Student: The target is an acyl dehydratase from Actinoplanes: MSLVREQKIELPDMIAYAGATWDWHKLHYDADYLRERGLDRPVVDGQVFGAYLAIALREWFGPDAVITALSFRFKSLVFAGETIRCVGTVVREEAGTVDVDLRVEVVEGGRIAVAPASATLTLP

The starting binder is a nanobody: QLQLVESGGGLVQAGGSMRLSCAASGTFDFFFAGWHRQAPGKQRELVAKIVDGEATVDDSVKGRFTISRDNTKNTVYLQMNSLKVEDTAVYYCAALTYRRRLRDYWGQGTQVTVSS

With each chain numbered sequentially, how does it sit?

Tutor: All structures and outcomes here are computed rather than measured. The binder's CDR1 lays Phe31 against target residues Phe74 to Leu77, and CDR2's Asp52 hydrogen-bonds to that leucine's backbone. In CDR3, Arg101 and Arg103 form salt bridges with target Asp23, while Asp104 pairs with target Arg37.

Student: What happens with binder edits phenylalanine 31 to tryptophan and tyrosine 98 to phenylalanine?

Tutor: They are predicted to destabilize the complex. Both original rings touch target Phe74, but the variant cannot be placed reliably, and neither edit can be singled out.

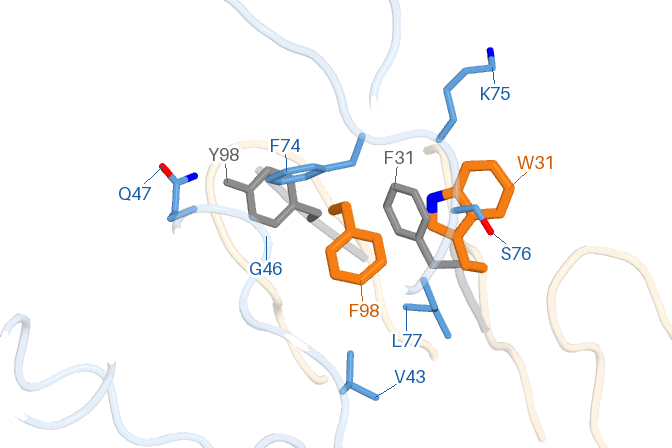
Phenylalanine 31 to tryptophan and tyrosine 98 to phenylalanine near target Gly46 and Phe74, with old side chains gray, new ones orange and target residues blue. In every panel, a dashed line is a polar contact in that particular model; the discussion ignores those that don't recur across predictions.

Student: And phenylalanine 31 to leucine with aspartate 104 to glutamate?

Tutor: The pair is predicted to be harmless. Leu31 covers the same target stretch, and Glu104 keeps the salt bridge to target Arg37. Without a gain, the start remains the running best.

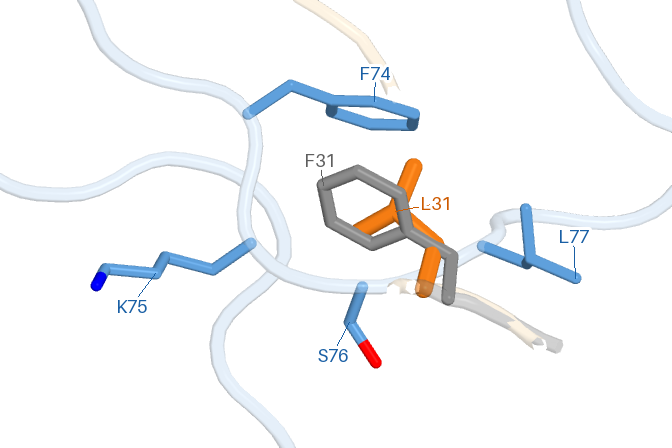
Phenylalanine 31 to leucine beside target Phe74 to Leu77.

Student: What about arginine 100 to glutamine?

Tutor: The modelled interface holds steady. This CDR3 arginine only grazes target Gln47, and glutamine hydrogen-bonds there through its own backbone, suggesting the side chain matters little.

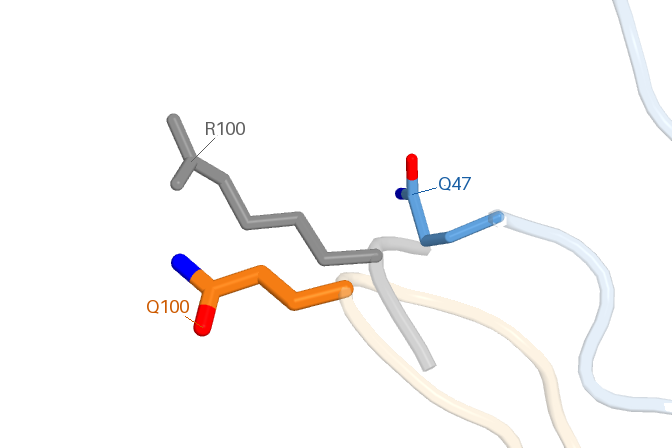
Arginine 100 to glutamine beside target Gln47.

Student: Tyrosine 98 to glutamate with arginine 103 to glutamine?

Tutor: They leave the score about level. Glu98 bonds to the backbone of target Gly46 but approaches the like charge of target Asp45. Gln103 gives up arginine's contacts with target Asp23 and His25. Gains and losses may cancel.

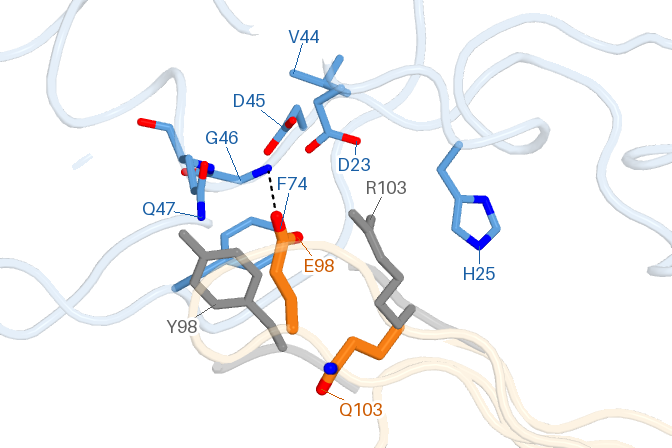
Tyrosine 98 to glutamate and arginine 103 to glutamine near target Asp23, Asp45 and Gly46.

Student: How do phenylalanine 31 to asparagine and lysine 49 to histidine fare?

Tutor: The modelled interface deteriorates. The edits replace a packed ring and a CDR2 lysine bonded to the backbone of target Gly38. No dependable arrangement emerges to show the new contacts.

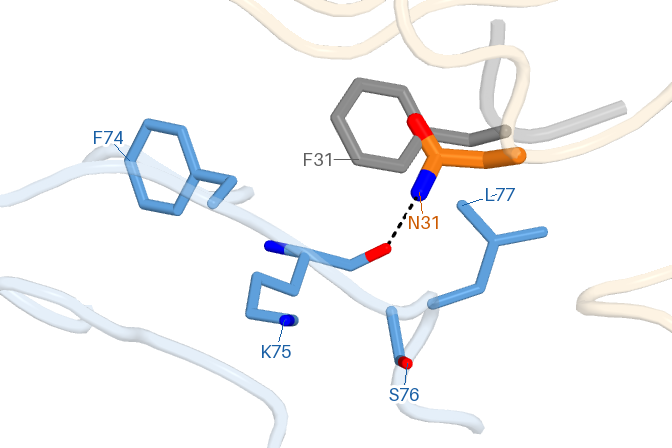
Phenylalanine 31 to asparagine beside target Phe74 to Leu77.

Student: And phenylalanine 31 to lysine alone?

Tutor: It is predicted to be harmful, and the binder's placement becomes uncertain. A charged tip probably suits the surface around target Phe74 and Leu77 less than the hydrophobic ring does.

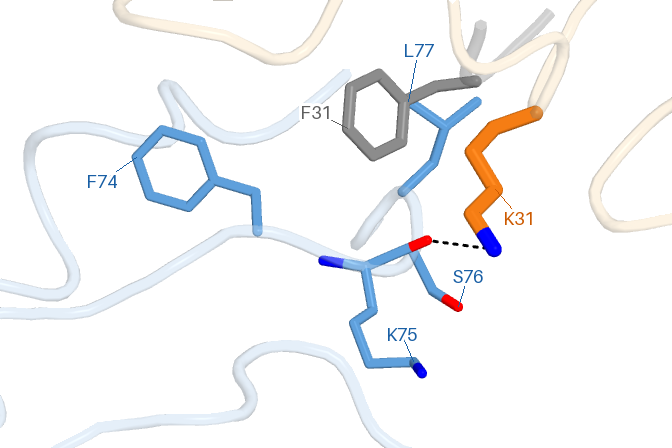
Phenylalanine 31 to lysine beside target Phe74 to Leu77.

Student: What does arginine 101 to histidine do?

Tutor: Little, by the score. Hydrogen bonds to target Asp23 and Gln47 replace the salt bridge to Asp23 and apparently compensate for it.

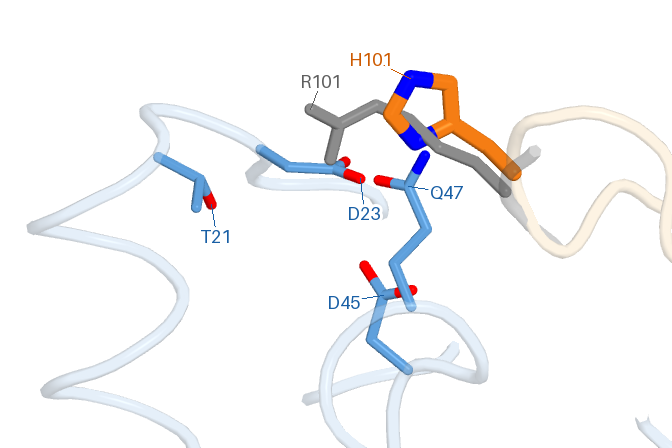
Arginine 101 to histidine near target Asp23 and Gln47.

Student: Aspartate 104 to glutamate by itself?

Tutor: That is predicted to be harmless. The longer acid loses a hydrogen bond to target His25 but keeps the bond to target Tyr33 and the bridge to Arg37. The start is still the running best.

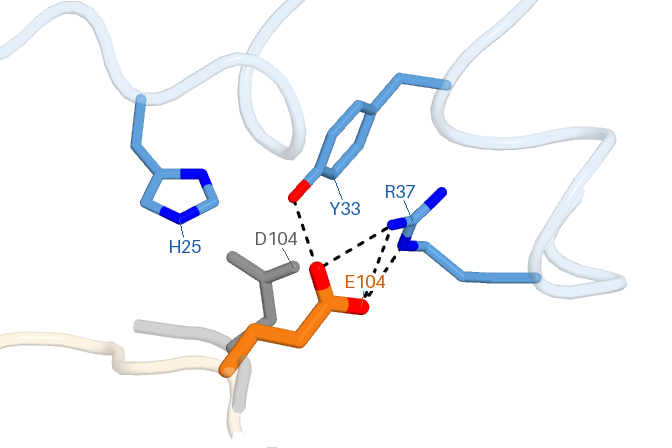
Aspartate 104 to glutamate among target His25, Tyr33 and Arg37.

Student: What about phenylalanine 32 to tyrosine?

Tutor: It is predicted to stabilize the complex and joins the running best. This CDR1 ring already rests on target Arg37. Tyrosine adds a hydrogen bond to that residue's backbone and touches target Leu39, so its hydroxyl plausibly anchors the ring without sacrificing packing.

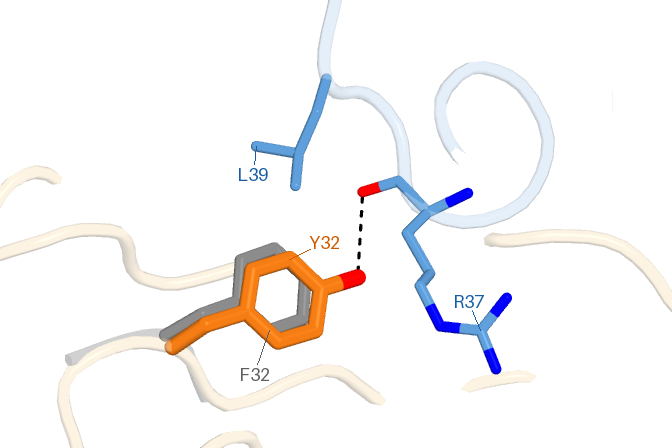
Phenylalanine 32 to tyrosine beside target Arg37 and Leu39.

Student: And tyrosine 98 to histidine?

Tutor: The variant roughly ties with the running best. The smaller ring still meets target Gly46 and Phe74, trading contact with target Gln47 for a bond to the Gly46 backbone.

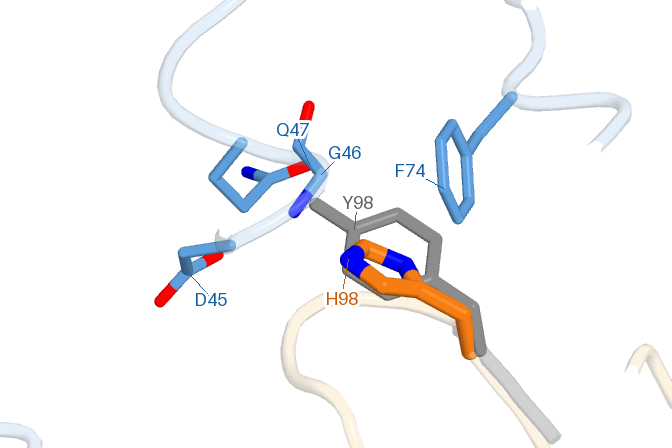
Tyrosine 98 to histidine near target Gly46, Gln47 and Phe74.

Student: How does aspartate 52 to asparagine fare?

Tutor: The modelled interface improves, and Asn52 is carried forward with Tyr32. Both acid and amide contact target Ser76 and bond to the backbone of target Leu77, but binder Val51 now settles against target Leu39 and Phe79. Removing the charge may help CDR2 lie against these hydrophobic residues.

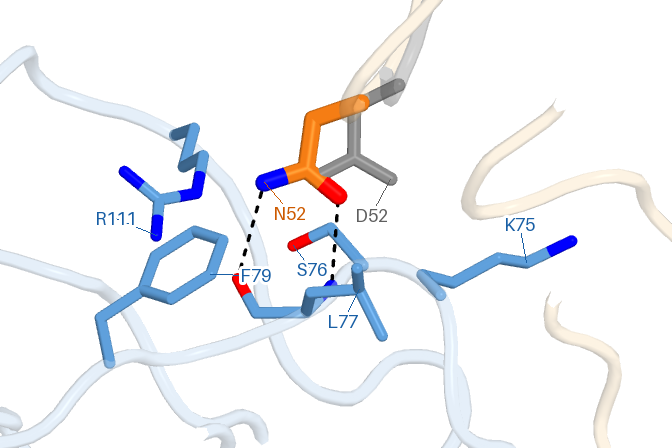
Aspartate 52 to asparagine near target Ser76, Leu77 and Phe79.

Student: And asparagine 52 to glutamine?

Tutor: That is far inferior by the score. Glutamine makes the same contacts, though binder Val51 parts from target Phe79. The extra methylene may displace the loop, but the contacts hardly explain so large a drop.

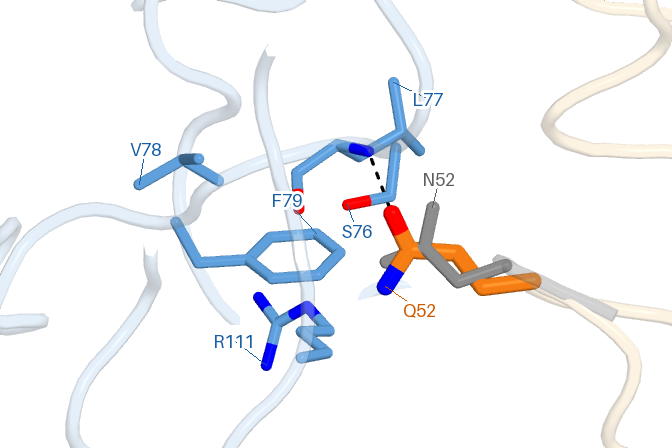
Asparagine 52 to glutamine near target Ser76, Leu77 and Phe79.

Student: Asparagine 52 to phenylalanine with aspartate 104 to tyrosine?

Tutor: Together they are predicted to destabilize the complex. Both rings find packing, and Tyr104 bonds to the backbone of target Arg37. However, the salt bridge there disappears, as do the bond to target Leu77 and binder Val51's packing. Either edit could be responsible.

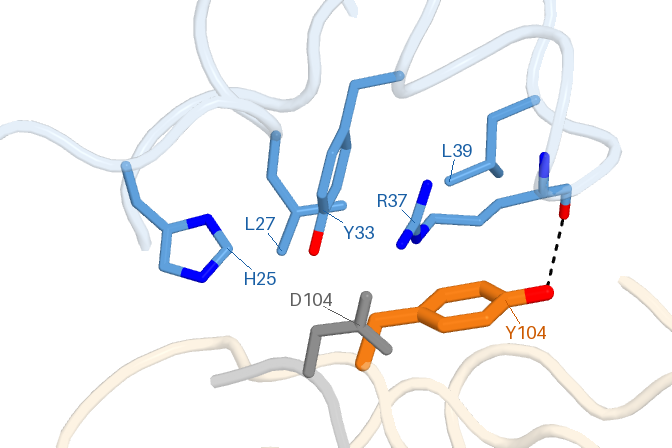
Aspartate 104 to tyrosine near target Tyr33, Arg37 and Leu39.

Student: What about aspartate 104 to leucine?

Tutor: It is predicted to be harmful. Leucine touches target Arg37 but can neither pair with its charge nor hydrogen-bond to target Tyr33. Since glutamate is tolerated, the carboxylate seems to be what counts.

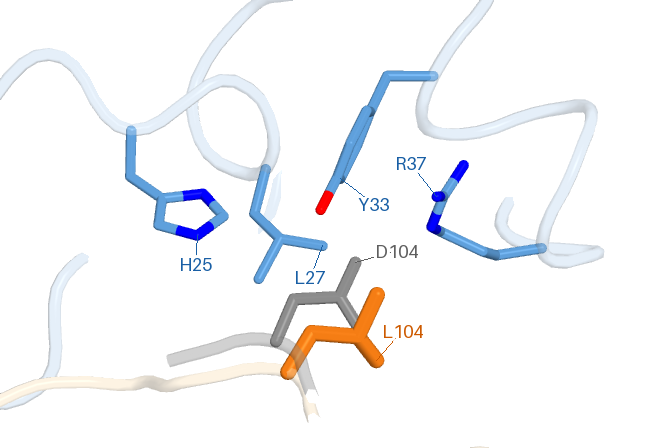
Aspartate 104 to leucine among target His25, Tyr33 and Arg37.

Student: Leucine 96 to phenylalanine with tyrosine 98 to alanine?

Tutor: The modelled interface is about as good as before. In CDR3, Phe96 extends leucine's contact with target Leu27 to Arg37, Leu39 and Leu77, while Ala98 still touches target Phe74. One ring's arrival might offset the other's removal.

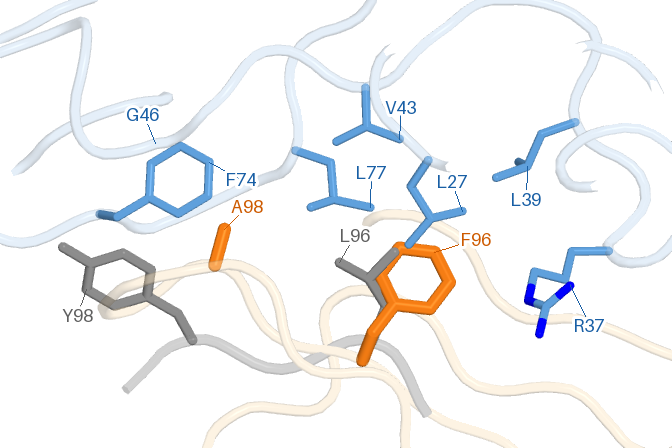
Leucine 96 to phenylalanine and tyrosine 98 to alanine near target Leu27, Leu39 and Phe74.

Student: What does phenylalanine 31 to methionine do?

Tutor: It is predicted to be harmless, leaving the running best unchanged. Methionine lies along target Phe74 to Leu77 just as the ring does, suggesting that this packing needs no aromatic group.

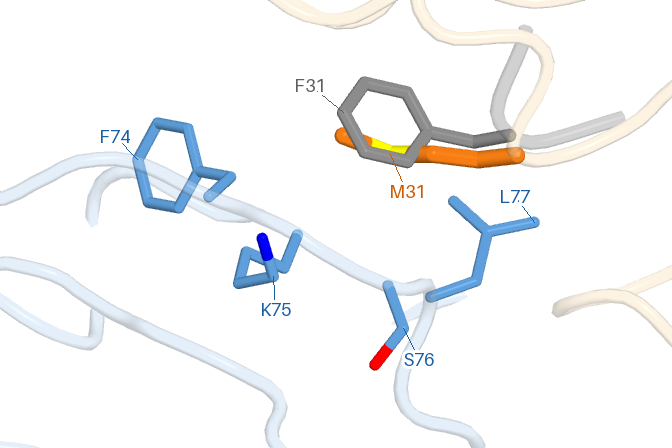
Phenylalanine 31 to methionine beside target Phe74 to Leu77.

Student: And phenylalanine 31 to leucine with leucine 96 to isoleucine?

Tutor: This variant is superior by the score, so both edits are kept. Leu31 retains target Phe74, Lys75 and Leu77 but loses Ser76. Ile96 stays on target Leu27, and binder Tyr98 regains contact with target Gln47. These shifts do not clearly explain the gain, and neither edit can take sole credit.

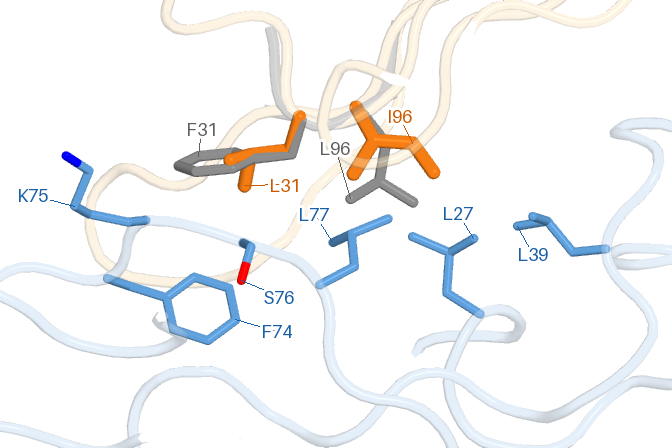
Phenylalanine 31 to leucine and leucine 96 to isoleucine near target Leu27, Phe74 and Leu77.

Student: Which design is best overall?

Tutor: The one carrying Leu31, Tyr32, Asn52 and Ile96, which is far superior to the start by the score and has a confidently predicted interface: QLQLVESGGGLVQAGGSMRLSCAASGTFDFLYAGWHRQAPGKQRELVAKIVNGEATVDDSVKGRFTISRDNTKNTVYLQMNSLKVEDTAVYYCAAITYRRRLRDYWGQGTQVTVSS

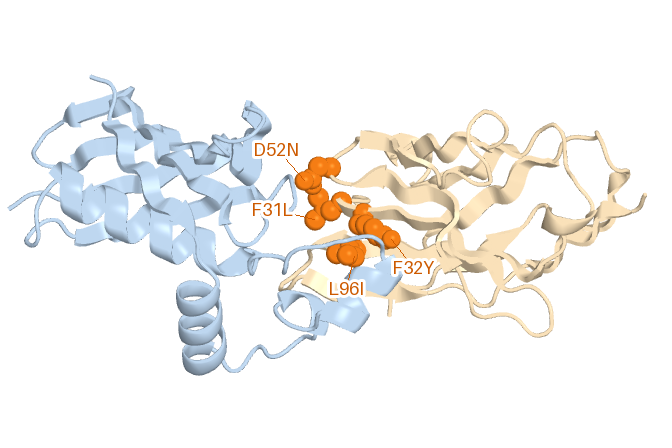
The final complex, with the target pale blue, the binder pale orange and side chains that differ from the start as orange spheres.

Student: So what does this target want from a binder?

Tutor: The predictions favor hydrophobic packing held in place by specific polar bonds. That means a moderately sized hydrophobic side chain at binder position 31 against target Phe74 and Leu77, and another at 96 against target Leu27. Around target Arg37, they favor tyrosine at 32 for the backbone and an acid at 104 for the charge. At 52, they prefer a short, neutral amide that bonds to target Leu77 while binder Val51 packs alongside.

Binder positions 98, 100, 101 and 103 appear more forgiving. The predictions disfavor lysine at 31, leucine at 104 and especially glutamine at 52. Tryptophan or asparagine at 31 and aromatic rings at 52 or 104 are also suspect, though they appear only in paired edits.